Student: The target is a cupin 2 conserved barrel domain protein from Nakamurella: MRMPIADEPAVPPPTGGRPFRRRTVRIAPGEARPYRPADWHDCLVVVESGEVLLELDSGARHTCRAGDILWLAGLPVRRLVNPGSVPVVIRTVRRR

The starting minibinder is: MILKYIKKEIKKFFEDFSKAIRKIRSGKDNEDDAWEELLDYFYKFEAFKKEAAKKAKKEEGIDESETAEYIFFTFLKEFREERKKR

Structure prediction before any mutation:
Amino acid sequence: MRMPIADEPAVPPPTGGRPFRRRTVRIAPGEARPYRPADWHDCLVVVESGEVLLELDSGARHTCRAGDILWLAGLPVRRLVNPGSVPVVIRTVRRR
Amino acid sequence: MILKYIKKEIKKFFEDFSKAIRKIRSGKDNEDDAWEELLDYFYKFEAFKKEAAKKAKKEEGIDESETAEYIFFTFLKEFREERKKR
């Protein structure tokens, strides 16, 4: 096993064009962040590098990795966890 | 079964979504228009998700959160399969 080069994102995030609102979320290795719907609703979520584990209220877990595009609205997420050894970088893009 | 219907609708949505992704990846012409188109598809997808969850609960008693998880997993699986073709 080697330190993987992070997968390239499926799409580059926009450069901050006028109709878009962008944010960057970083989660350090081994850290977790509570899921707050207001932070994620109505935005397109792009995993730019690393991996993030979505823990749902049901106990189910889904791993999302660099290159994935996610739409989290309505999903009963409890928290986002970085189980890996490198930072996870997530970009969000929304209208307005 | 309602879940098969939902999967079929996700695949239709994904065809349009893939076109928008390819425009953004190409880097040519109006990138802002391509991003606007992509977001527009996701906002329409959000409306579909809400209606699908209501329908699945009404017709088959499926909890709305279970439908949301099914839609999320199905979309992500289709997206990853499309990426492999590149």

Where do they meet?

Tutor: Mainly where binder helices 2 and 3 cover target strands and loops. The target offers nonpolar Phe20, Leu44, Ile69, Leu70 and Trp71, alongside charged Asp68 and Arg95. All structures and outcomes here are computed predictions, not measurements, and real binding may differ.

Student: What does Leu39→Tyr do in binder helix 2?

Tutor: This variant is predicted to bind more weakly. Leucine touches target Phe20, Leu44 and Arg94; tyrosine adds Trp71, Arg95 and a hydrogen bond to the Asp42 backbone. Binder helix 1 loses contacts, however, so accommodating the ring may carry a cost elsewhere.

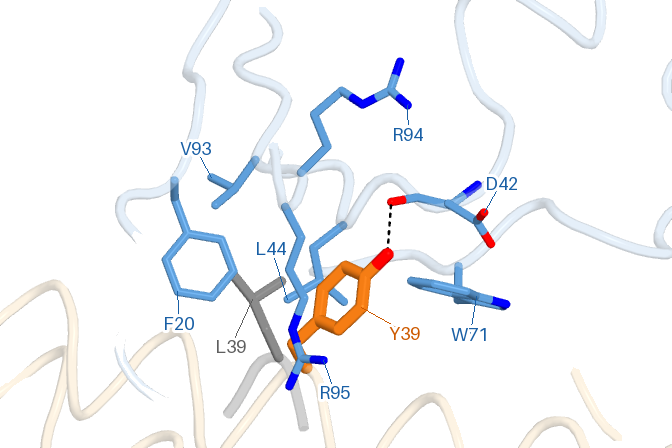
Leu39→Tyr near target Phe20, Asp42 and Trp71, with the old side chain gray, the new one orange and target residues blue. Here and below, any dashes link polar atoms that lie close in one sampled model; a bond that most other predictions lack is treated as absent in the text.

Student: And Phe73→Ala in helix 3?

Tutor: It scores about level with the parent, which stays. Either side chain only grazes target His62, suggesting that the ring contributes little.

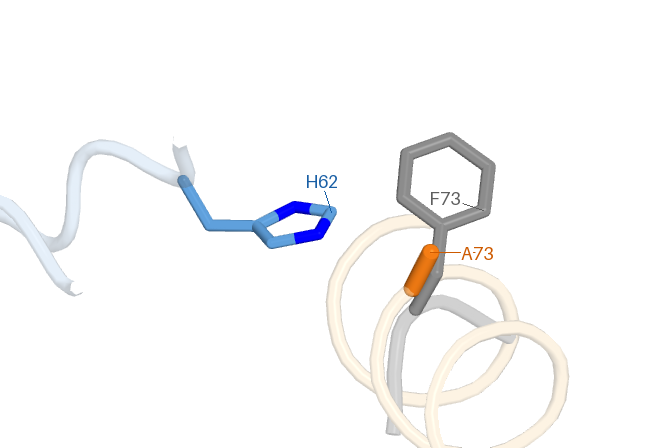
Phe73→Ala beside target His62.

Student: What about Asp32→Ala in helix 2?

Tutor: Predicted binding is essentially unchanged, so Asp32 remains. A contact with target Phe20 gives way to one with Arg18, apparently an even trade.

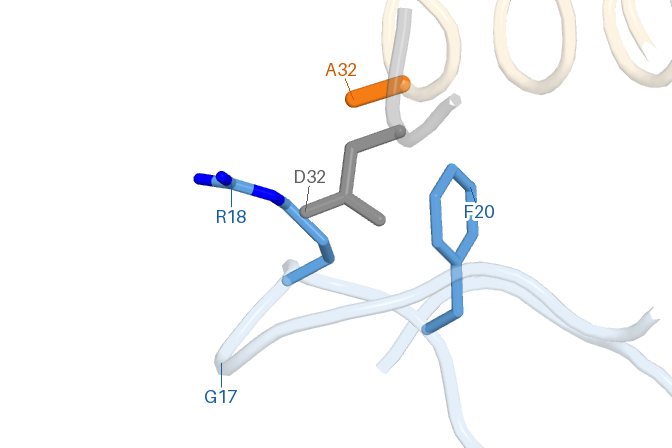
Asp32→Ala with target Arg18 and Phe20.

Student: How does Arg80→Glu in helix 3 fare?

Tutor: It is predicted to impair binding. Arginine forms a salt bridge with target Asp68 and a hydrogen bond to the Thr63 backbone, despite sitting near positive Arg65. Glutamate pairs with Arg65 but gives up both original links, which seem to be worth more.

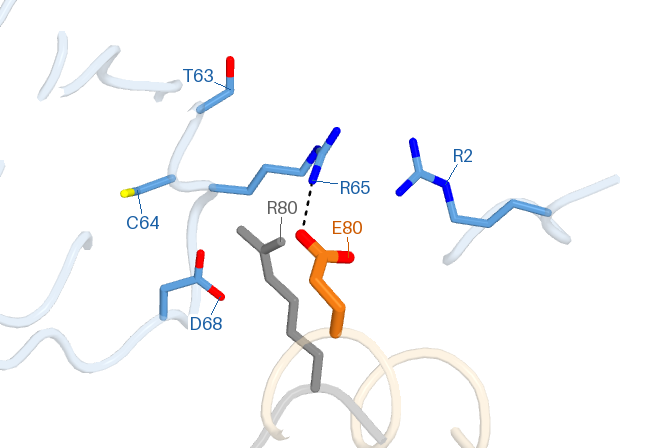
Arg80→Glu among target Thr63, Arg65 and Asp68.

Student: Suppose Trp35→Val in helix 2 comes with Phe73→Lys.

Tutor: That variant is predicted to bind more tightly and becomes the parent. Valine retains target Phe20 and Val93 but lets go of Val11, Pro13, Pro14 and Leu44, while lysine rests against target His62. Binder Glu31 and Asp32 gain salt bridges to target Arg22. Removing tryptophan's bulk may let helix 2 settle differently, but neither substitution can be credited alone.

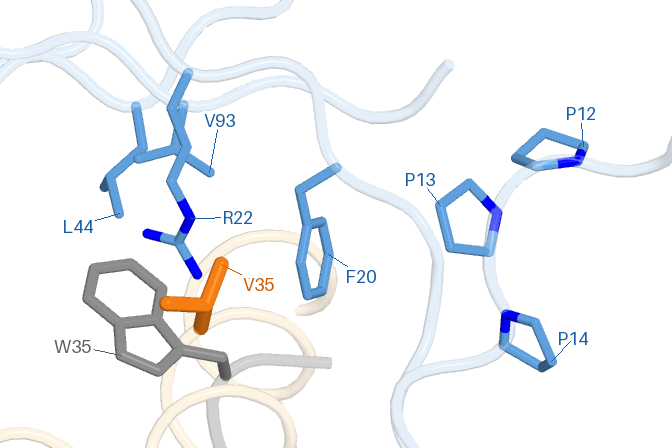
Trp35→Val with target Pro13, Phe20, Arg22 and Val93.

Student: From there, what of Lys49→Arg in helix 2 with Lys73→Gln?

Tutor: The pair scores about the same, and both lysines stay. Arginine preserves the hydrogen bond to the backbone of target Ala73. Glutamine still touches target His62 and adds a hydrogen bond there, with no evident net benefit.

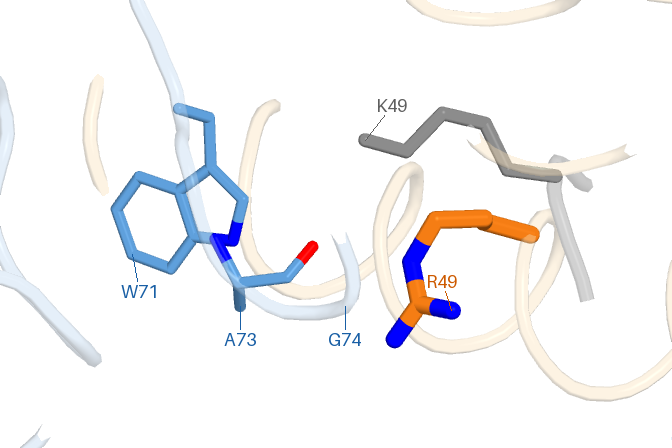
Lys49→Arg near target Trp71, Ala73 and Gly74.

Student: And Val35→Thr together with Leu39→Val?

Tutor: This variant scores below the parent. Threonine keeps target Phe20 and Val93, though it brings a hydroxyl to nonpolar neighbors. The shorter Val39 loses target Phe20 and Trp71 while picking up Leu44. Either added polarity or lost reach could be responsible.

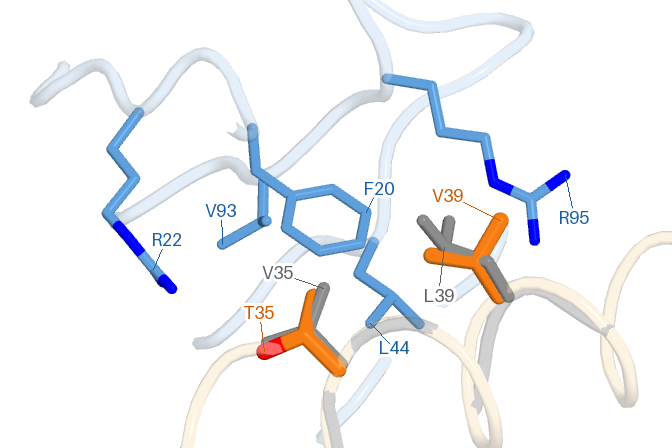
Val35→Thr and Leu39→Val near target Phe20, Leu44 and Val93, with the old binder laid onto the new pose.

Student: What does Leu39→Tyr do now that Val35 is present?

Tutor: Again it is predicted to impair binding. Tyrosine bonds to the backbone of target Asp42 as before, but binder Glu31 loses target Arg22, and binder Asp32 and Val35 lose target Phe20. Across these variants, leucine appears to be the best-fitting size.

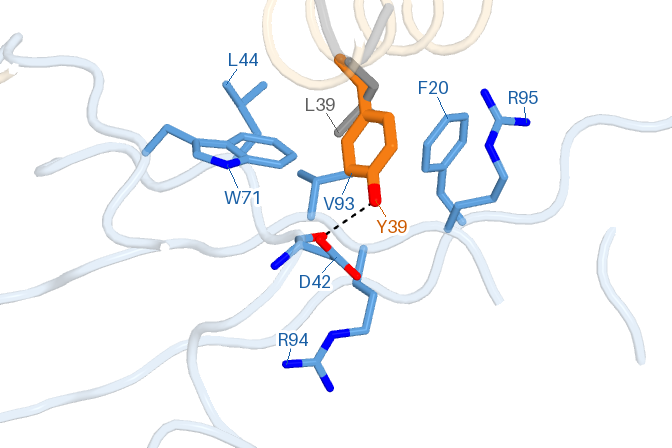
Leu39→Tyr among target Phe20, Asp42, Trp71 and Arg95.

Student: How about Phe75→Tyr in helix 3?

Tutor: It is predicted to bind far more tightly, and this variant becomes the parent. Phenylalanine has no consistent target contact, whereas tyrosine lies against target Ile69 and hydrogen-bonds to its backbone. The only chemical addition is a hydroxyl, which probably anchors the helix to that strand.

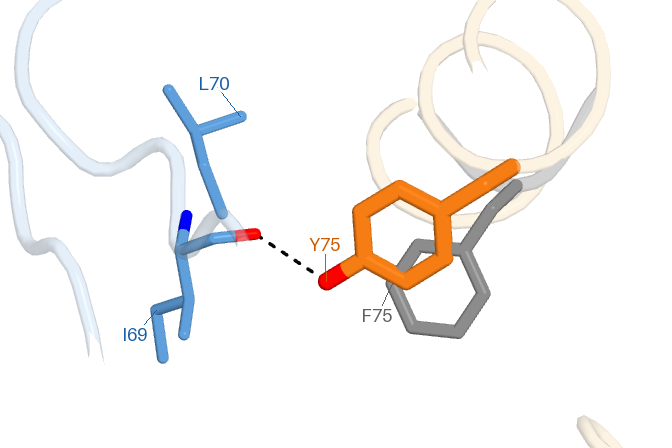
Phe75→Tyr beside target Ile69 and Leu70.

Student: What happens with Tyr43→Phe in helix 2?

Tutor: Predicted binding hardly moves, and Tyr43 stays. Both rings contact target Asp42, Trp71 and Arg95, so this hydroxyl looks dispensable in the current parent.

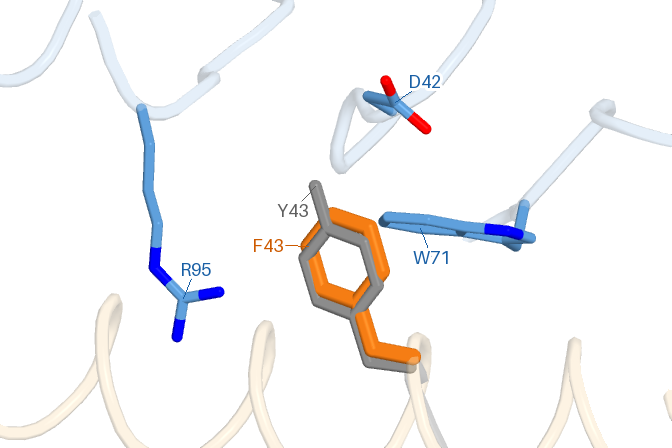
Tyr43→Phe with target Asp42, Trp71 and Arg95.

Student: And Asp32→Glu plus Arg80→Lys?

Tutor: Together they score below the parent. Glu32 keeps target Phe20 but loses the salt bridge to Arg22. Lys80 loses its links to target Thr63 and Asp68 while remaining near positive Arg65. Both charges are conserved, so geometry probably matters, though the two effects cannot be separated.

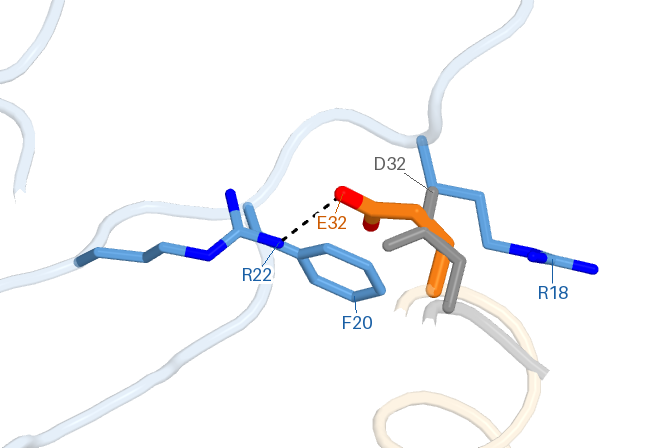
Asp32→Glu near target Arg18, Phe20 and Arg22.

Student: What does Glu36→Gln do in helix 2?

Tutor: The variant is predicted to bind more weakly. Glutamate forms a salt bridge with target Arg95, which neutral glutamine merely brushes, and binder Leu39 also loses touch with that arginine. Since the side chains are similar in size, charge is the likely reason.

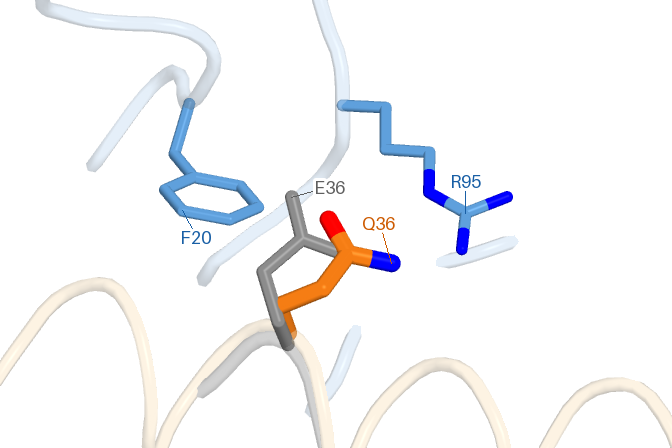
Glu36→Gln with target Phe20 and Arg95.

Student: What about Glu46→Asp in helix 2 with Phe79→Glu in helix 3?

Tutor: They score far below the parent. The shorter aspartate still touches target Trp71 but loses the hydrogen bond. Glu79 gives up the ring's packing against target Asp68 and Ile69 and places a negative charge near Asp68. Binder Arg83 also loses its bond to the backbone of target Ala66. Either substitution could contribute.

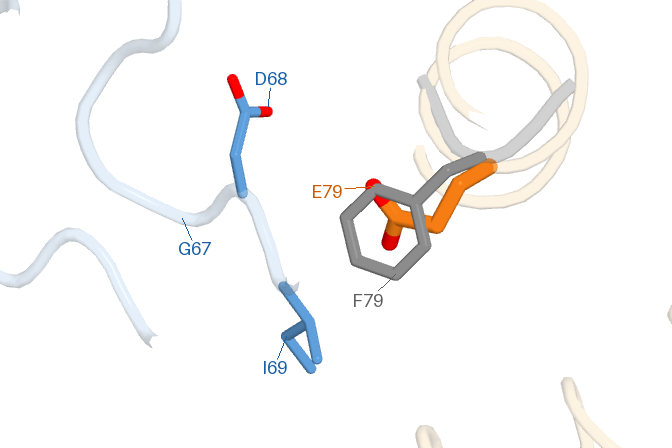
Phe79→Glu beside target Gly67, Asp68 and Ile69.

Student: How do Glu69→Gln and Arg80→Lys fare together in helix 3?

Tutor: They are predicted to impair binding greatly. Gln69 keeps target Leu56 and gains Pro76, but loses His62 and its hydrogen bond. Lys80 holds the backbone of target Thr63 this time, yet still lacks the Asp68 salt bridge. Both losses may matter.

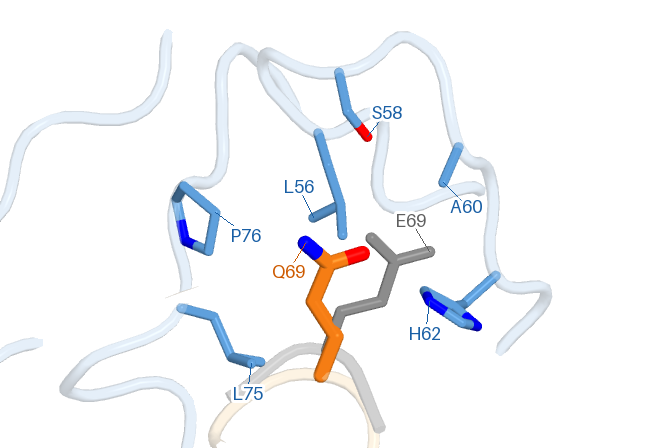
Glu69→Gln among target Leu56, His62 and Pro76.

Student: And Glu31→His in helix 2 with Arg80→Glu?

Tutor: This variant is predicted to bind much more weakly. His31 loses the salt bridge to target Arg22 and finds no lasting partner, while Glu80 trades target Thr63 and Asp68 for His62. The binder shifts, and its Leu39, Tyr43 and Glu46 lose their interactions with target Trp71. Other residues reach that ring, apparently without compensating.

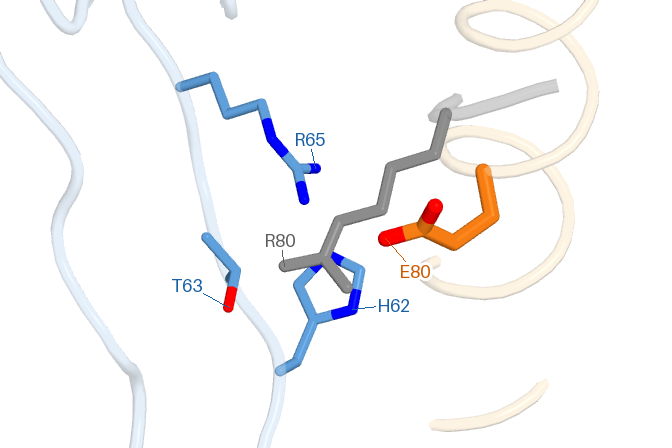
Arg80→Glu near target His62, Thr63 and Arg65, with the old binder laid onto the new pose.

Student: What does Asp32→Tyr do?

Tutor: It scores roughly level with the parent and is not kept. Tyrosine gives up the salt bridge to target Arg22, but reaches Pro13, Pro14 and Gly17 and bonds to the Arg18 backbone. The gains and the loss may cancel.

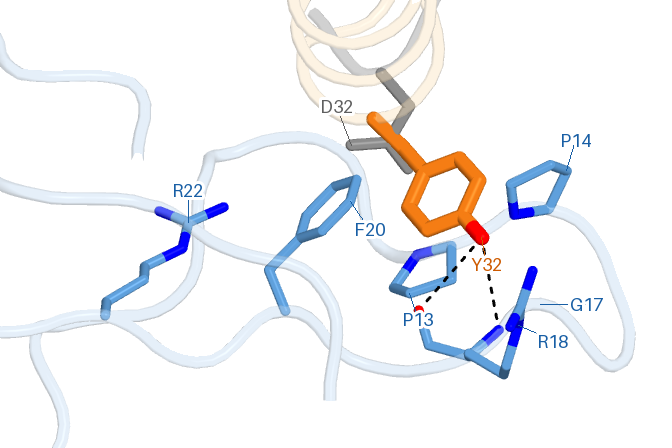
Asp32→Tyr with target Pro13, Pro14, Arg18 and Arg22.

Student: Which design comes out best overall?

Tutor: The one carrying Trp35→Val, Phe73→Lys and Phe75→Tyr, which is predicted to bind far more tightly than the start, with a confidently modelled interface: MILKYIKKEIKKFFEDFSKAIRKIRSGKDNEDDAVEELLDYFYKFEAFKKEAAKKAKKEEGIDESETAEYIFKTYLKEFREERKKR

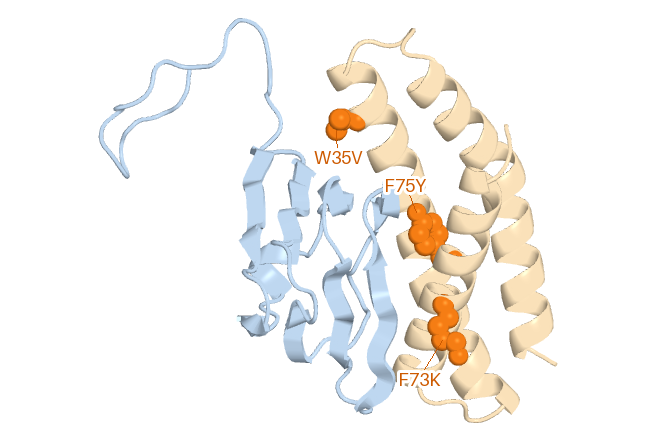
The whole final complex, with the target pale blue, the binder pale orange and side chains that differ from the start as orange spheres.

Student: So what does this target want from a binder?

Tutor: On helix 3, the predictions favor a tyrosine at 75 that reaches the backbone of target Ile69, and an arginine at 80 linking target Thr63 and Asp68. On helix 2, they favor a medium-sized nonpolar leucine at 39 and a negative charge at 36 facing target Arg95.

Paired substitutions give less certain support to binder Val35 and Lys73, an aromatic ring at 79, and glutamates at 31, 46 and 69, which meet target Arg22, Trp71 and His62 respectively. Binder positions 32, 43, 49 and 73 tolerate some variation.

The predictions argue against acidic side chains at binder positions 79 and 80, near target Asp68, and against lysine as a stand-in for Arg80. They also disfavor tyrosine at 39, where new local contacts come with losses elsewhere.